Designing a minibinder against a PPOX class F420-dependent oxidoreductase

A loop phenylalanine stands out at this site on the target, a PPOX class F420-dependent oxidoreductase from Nitrososphaerota. It shares the surface with other aromatic and aliphatic side chains and several lysines and arginines. The binder has 66 residues and three helices. All structures and binding changes here are computed predictions, not observations.

Target sequence: MVMDSDSLAILEKYKYINLETYKKNGQAVQTPVWFMISDNTILVQTMNTTGKIKRIRNNQKIRIMPCGIRGEPKGEWIEGTAKLADDAKIQEIARLRVKKYGFKAKMLGMFMKKENLAGIIIQI

Starting binder: SRQARKEARKRSMLRQLERVLAAGAAGKSPYTADELQIHQDFYDAIKSALDNDDKASQQAIMNLVQ

Structure prediction before any mutation:
Amino acid sequence: MVMDSDSLAILEKYKYINLETYKKNGQAVQTPVWFMISDNTILVQTMNTTGKIKRIRNNQKIRIMPCGIRGEPKGEWIEGTAKLADDAKIQEIARLRVKKYGFKAKMLGMFMKKENLAGIIIQI
Amino acid sequence: SRQARKEARKRSMLRQLERVLAAGAAGKSPYTADELQIHQDFYDAIKSALDNDDKASQQAIMNLVQ
């Protein structure tokens, strides 16, 4: 059985995870995302208008898998739970995203309005 | 048009990525090898979406910006 700390150490080697969230009818939706690890949690920045935010608000159960940019599997599915970050945590997630991904976070920030930012906190 | 604006934005991103990748190839980049690989991944996806109408790459770009 893989412990949380072992799973987090493995994930640190990867640039993308495929985040699986669920519609009300139980249908799975998988979206590759950038992620950061801090304080034994997995953090994701996204837009508050996305379907993944709506789905997590309705159902906190999720799965993640390390993947390539197109979702190509690079490991095994890991079950977890997700919750939405408050405003202070969203700012922390934004800083961590810039730290890990460099200019791409700035470039995407130029196309994302700050009032639309959201954060996802994942426990595995 | 909306399609023309989306395409122009993607080509602007490609030009920025080309400069970063060229600096990396010349050994003059402040980015680590891992950071340069992320830039390369994004470049390849955007270029394939534009040049080949590659729907998987189009979806990957959409997923990362959402």

Each trial makes one substitution in the binder and is compared with the baseline, the best design so far.

Once Tyr31 to Trp is introduced, the design is predicted to bind more tightly. This loop tyrosine touches only the target's Phe103, while tryptophan also reaches Lys104 and Met107. The larger ring plausibly buries more surface, though contacts elsewhere rearrange too. Trp31 joins the baseline.

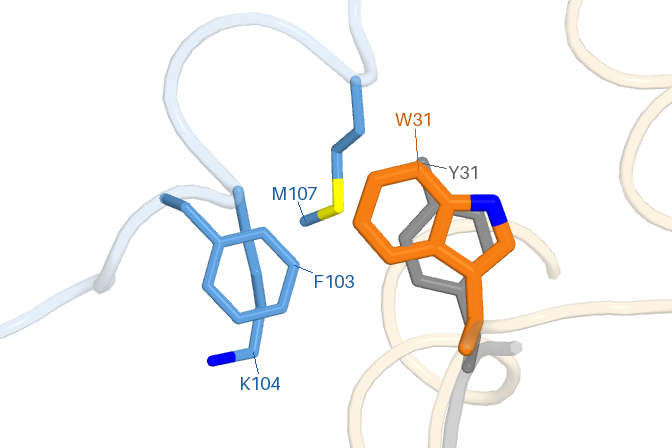
Tyr31 to Trp overlaid near target Phe103, Lys104 and Met107, with the old side chain gray, the new one orange and target residues blue. In every panel, a dashed line is a polar contact in that particular model; only those that persist from model to model count as bonds in the text.

All told, the Ala60 to Thr variant is predicted to bind far more weakly. Alanine on helix 3 rests against the target's Pro32 and Arg70, whereas the variant has no reliable placement. A hydroxyl may be costly to bury there.

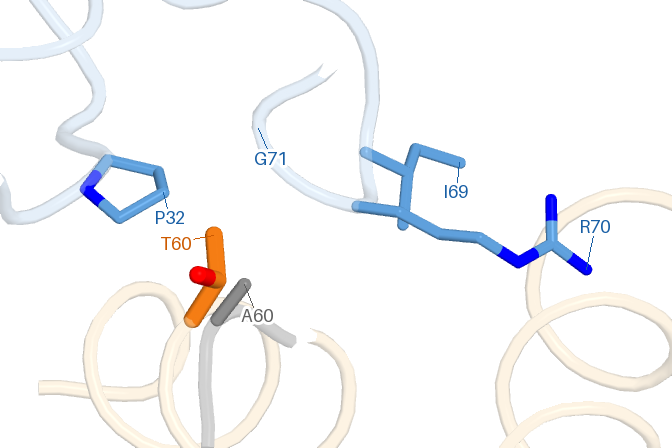
Ala60 to Thr overlaid near target Pro32, Ile69, Arg70 and Gly71.

Changing Ser57 to Thr is expected to leave a much weaker binder. This helix 3 serine touches the target's Arg70, and with threonine no convincing complex forms. The added methyl may crowd the contact or strain the helix.

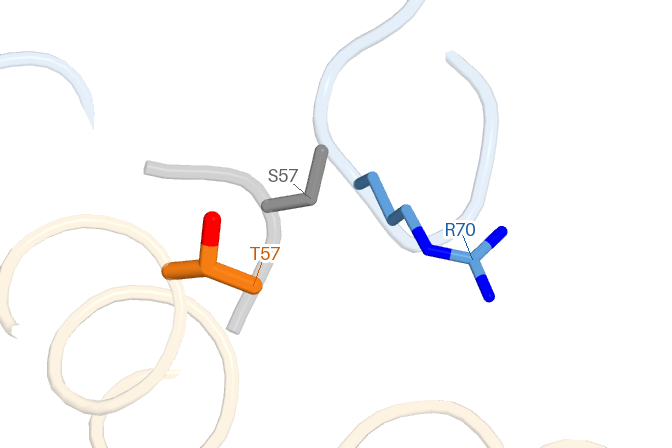
Ser57 to Thr beside target Arg70.

Of the two, the baseline and the Ile61 to Leu variant, the better predicted binder is the baseline, by far. Isoleucine on helix 3 meets the target's Ile69, but leucine leaves the docking uncertain. Both are greasy and equal in size, so shape probably matters.

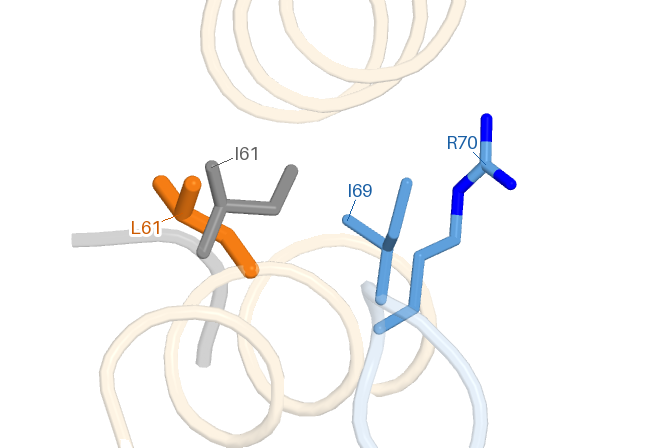
Ile61 to Leu overlaid near target Ile69 and Arg70.

Here's my read on Phe42 to Tyr: probably a large loss in predicted affinity. This helix 2 ring nestles among the target's Tyr16, Trp34, Ile69 and Leu108. The variant has no dependable fit, perhaps because that hydrophobic patch accommodates a hydroxyl poorly.

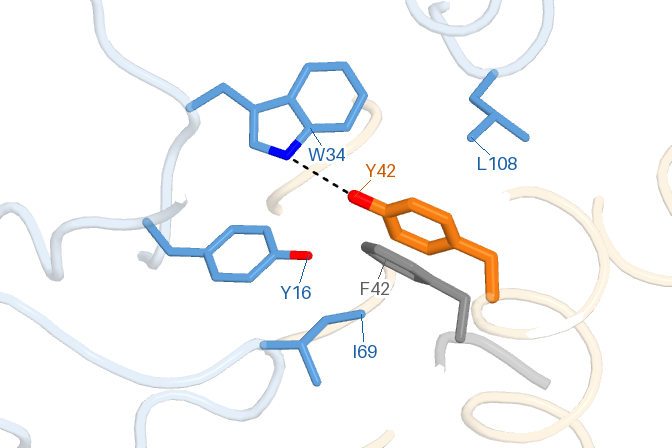
Phe42 to Tyr among target Tyr16, Trp34, Ile69 and Leu108.

Once Ala60 to Leu goes in, modelled binding becomes far weaker. Alanine's fit against the target's Pro32 and Arg70 gives way to an unsettled complex. Leucine may be too long for the space.

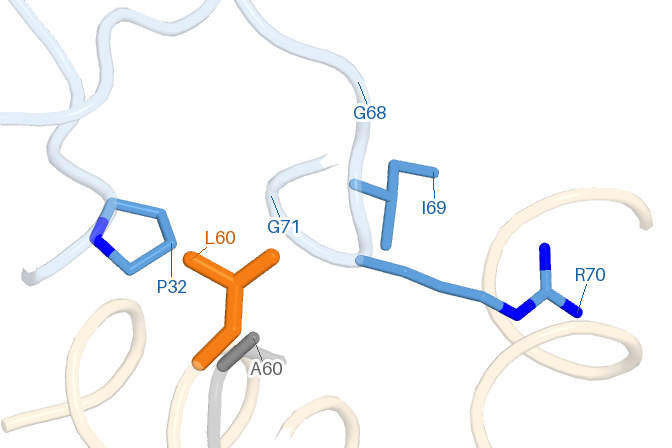
Ala60 to Leu overlaid near target Pro32, Gly68, Ile69, Arg70 and Gly71.

Overall, the Asp41 to Leu variant is computed to bind much more weakly. The helix 2 aspartate only grazes the target's Ile69, yet the variant cannot be placed with confidence. That faint contact doesn't explain the loss.

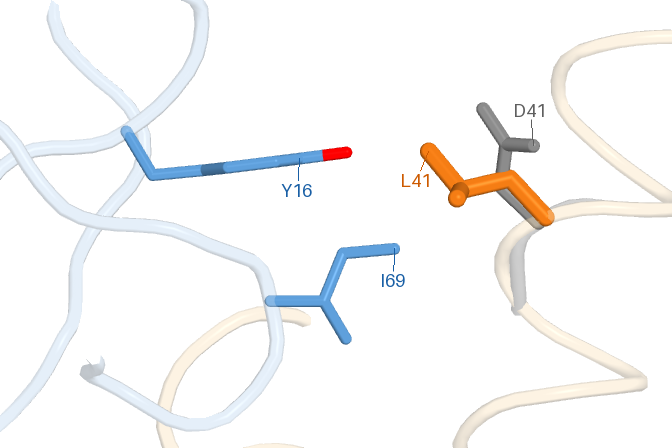
Asp41 to Leu overlaid near target Tyr16 and Ile69.

Swapping Glu35 to Leu is predicted to give a stronger binder. On helix 2, glutamate forms a salt bridge with the target's Lys104, while leucine lies against Tyr101 instead. The binder shifts, bringing its Leu17, Ile38 and His39 against the target's Phe103, Tyr101 and Gly102, respectively. Its Trp31 loses target Lys104, and its Phe42 loses target Tyr16 and Ile69. Nonpolar packing around Tyr101 seems to outweigh those losses, and Leu35 is carried forward.

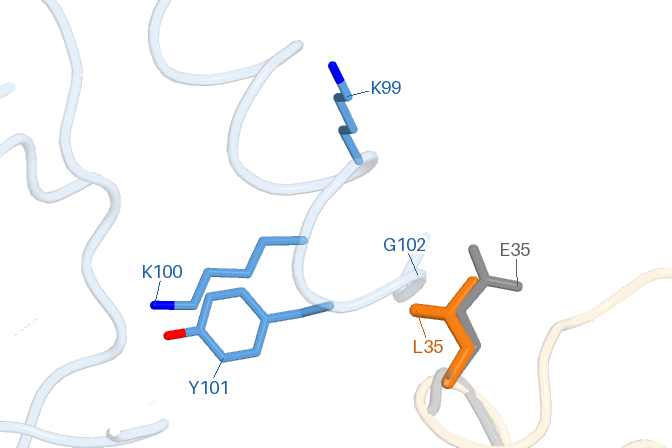
Glu35 to Leu overlaid near target Lys99, Lys100, Tyr101 and Gly102.

Between the new baseline and the His39 to Phe variant, the prediction strongly favors the baseline. Histidine on helix 2 sits against the target's Gly102 and Phe103, while phenylalanine yields no clear binding mode. This loop may prefer a smaller, polar ring.

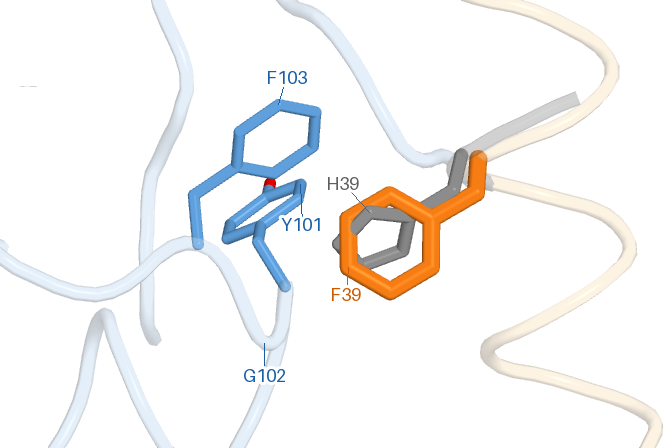
His39 to Phe overlaid near target Tyr101, Gly102 and Phe103.

My read on Arg9 to Lys: probably no real difference in computed affinity. Either helix 1 side chain touches the target's Met110 and Phe111, as might be expected of two long, positive residues. Arg9 stays.

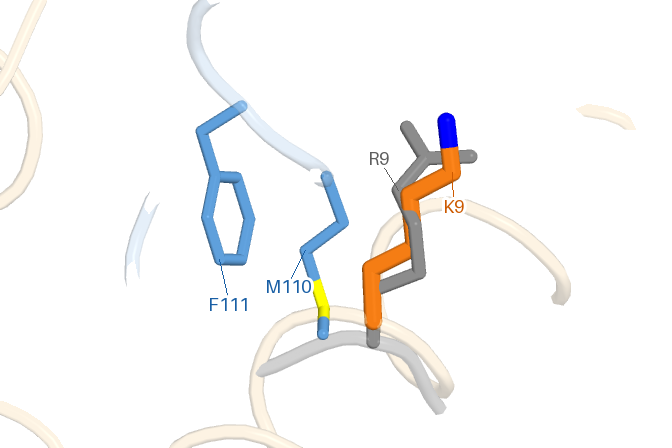
Arg9 to Lys beside target Met110 and Phe111.

Once Gln66 to Asn is introduced, the binder is predicted to be far weaker. This terminal residue keeps its backbone hydrogen bonds with the target's Thr46 and Met47 but stops packing against Met47. Shorter reach may be responsible, although other contacts also move, with binder Leu64 losing target Pro32, for example.

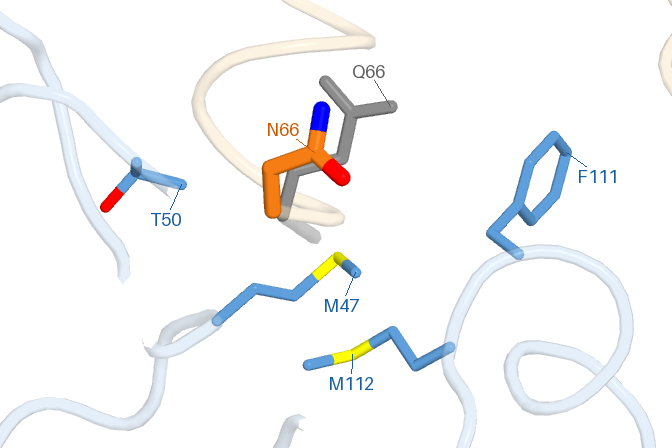
Gln66 to Asn near target Met47, Thr50, Phe111 and Met112.

All told, the Leu17 to Lys variant is expected to bind much more weakly. Leucine reaches from helix 1 to the target's Phe103 and Met107, and lysine leaves no trustworthy arrangement. A charge likely suits those oily neighbors poorly.

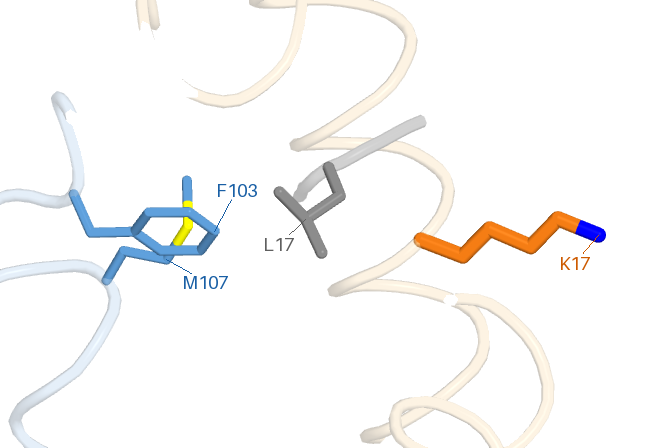
Leu17 to Lys overlaid near target Phe103 and Met107.

Switching Gln37 to Trp leaves a far weaker predicted binder. This helix 2 glutamine has no consistent target contact, yet tryptophan throws the docking into doubt. The contacts offer no explanation.

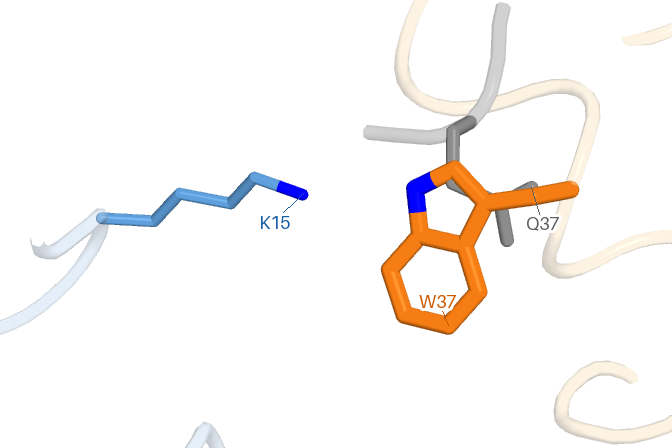
Gln37 to Trp overlaid near target Lys15.

Of the baseline and the Ala60 to Leu variant, now with Leu35 present, the baseline is predicted to bind far better. Alanine here touches only the target's Arg70, and leucine again finds no secure fit, consistent with limited room.

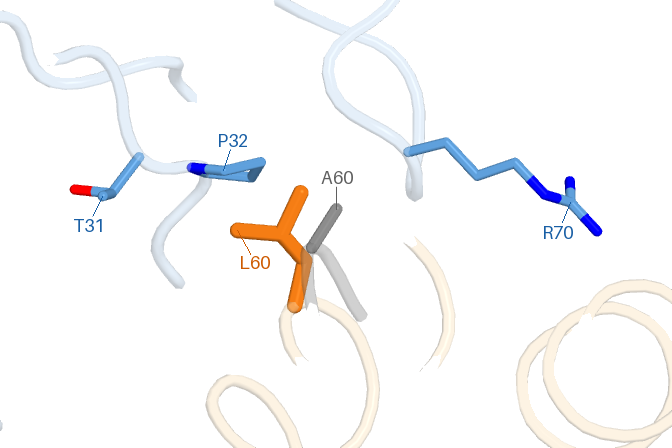
Ala60 to Leu overlaid near target Thr31, Pro32 and Arg70.

Here's my read on Ala60 to Val: probably a gain in predicted affinity. Valine keeps the target's Arg70 and adds Pro32, even as binder Gln66 loses its backbone hydrogen bonds and binder Asn63 leaves target Thr31. It seems to fill the gap without leucine's length or threonine's hydroxyl, though threonine was tried on an earlier baseline. Val60 is kept.

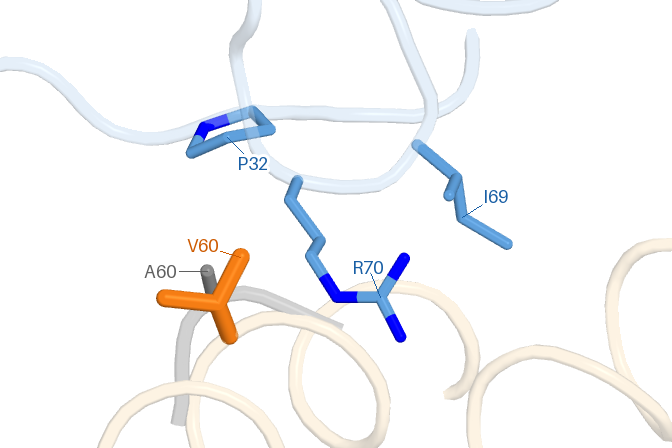
Ala60 to Val near target Pro32, Ile69 and Arg70.

Once the reversal Leu35 to Glu is made, computed binding becomes far weaker. Leucine leans on the target's Tyr101, while glutamate now gives no well-defined complex. This supports a nonpolar preference at the position.

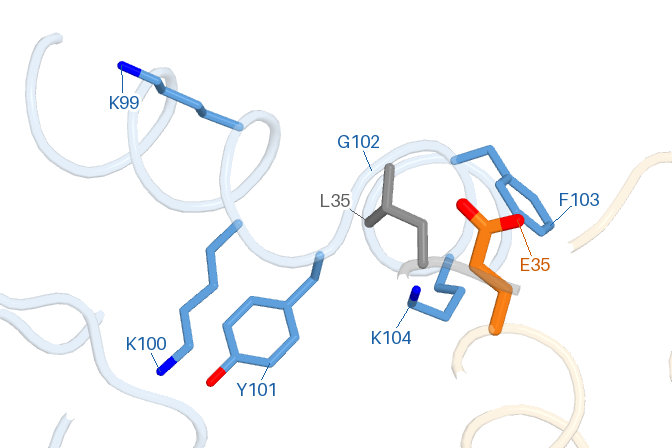
Leu35 to Glu beside the target stretch from Lys99 to Lys104.

On balance, the Ile38 to Thr variant is predicted to bind much more weakly. Isoleucine on helix 2 contacts the target's Lys15 and Tyr101, and threonine leaves the binder's position unresolved. A smaller, more polar side chain probably covers that surface poorly.

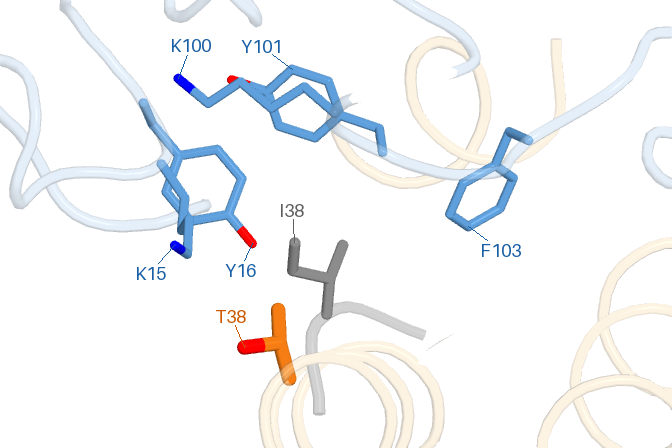
Ile38 to Thr overlaid near target Lys15, Tyr16, Lys100, Tyr101 and Phe103.

Swapping His39 to Phe, this time alongside Val60, is expected to leave a far weaker binder. Histidine still meets the target's Gly102 and Phe103, and phenylalanine again fails to dock convincingly. Extra hydrophobicity apparently doesn't help here.

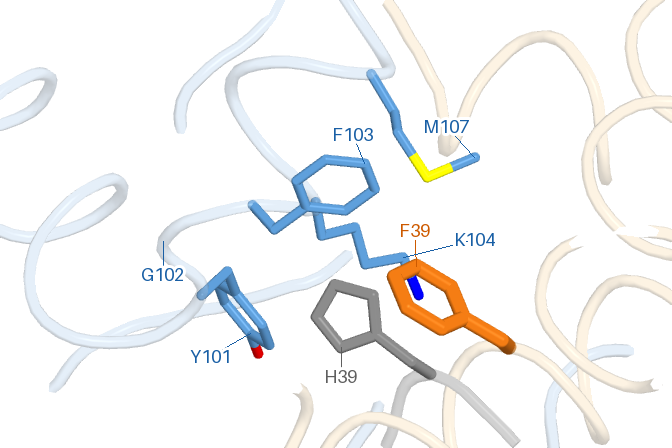
His39 to Phe near target Tyr101, Gly102, Phe103, Lys104 and Met107.

Of the two, the baseline and the His39 to Tyr variant, the better modelled binder is the baseline, by a wide margin. Tyrosine retains histidine's contact with the target's Phe103, reaches Met107 and hydrogen bonds to the Gly102 backbone. Meanwhile, binder Asp34 loses its salt bridge to target Lys15. As with phenylalanine, a larger ring may disturb how helix 2 sits, so added local contacts need not mean a better design.

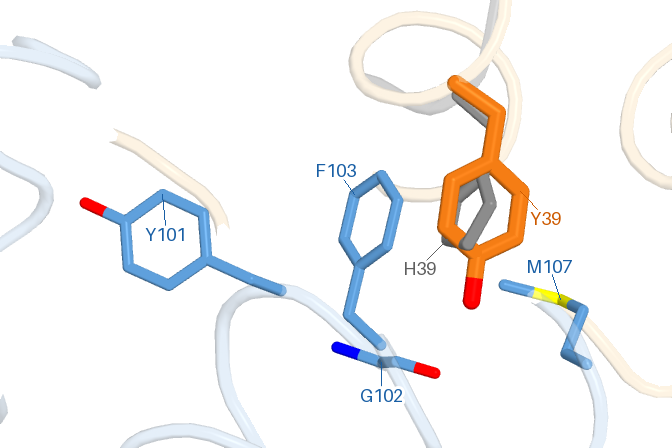
His39 to Tyr near target Tyr101, Gly102, Phe103 and Met107.

The best design overall combines Tyr31 to Trp, Glu35 to Leu and Ala60 to Val. It is predicted to bind far better than the start, with a confidently modelled interface.

Final binder: SRQARKEARKRSMLRQLERVLAAGAAGKSPWTADLLQIHQDFYDAIKSALDNDDKASQQVIMNLVQ

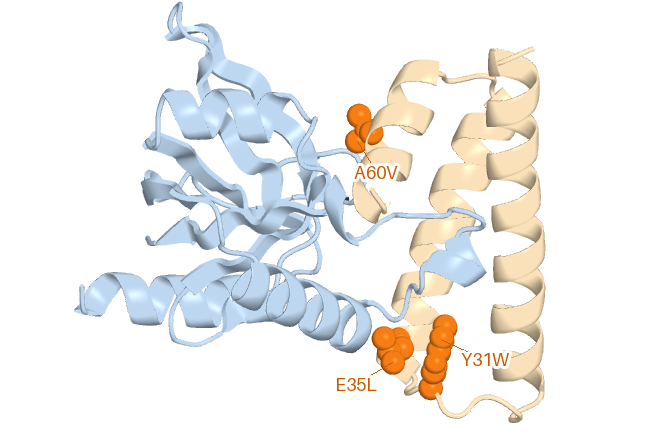
The final complex, with the target pale blue, the binder pale orange and the substituted Trp31, Leu35 and Val60 as orange spheres.

The predictions favor closely fitted nonpolar side chains against this target. Its Tyr101 takes the binder's aliphatic Leu35 and Ile38, while its Phe103 gathers the binder's Leu17, His39, Phe42 and Val65. On helix 3, compact, branched Val60 meets target Pro32 and Arg70, Ile61 also meets Arg70, and Leu64 lies among target Tyr16, Pro32, Val33, Trp34 and Ile69. Binder Trp31 helps when introduced but has no steady contact in the final complex.

Polar links complete the modelled interface. Binder Asp34 pairs with target Lys15, and backbone hydrogen bonds join binder Ala45 to target Arg70 and binder Leu64 and Val65 to target Arg97. None of those binder positions is tested by substitution.

In the binder, the predictions argue against charge at 17 or 35, a hydroxyl at 38, 42 or 60, a larger ring at 39 and leucine at 60. They also favor leaving Gln37, Asp41, Ser57, Ile61 and Gln66 alone over the replacements tried. Added hydrophobic surface appears to pay only where its size and shape match the target.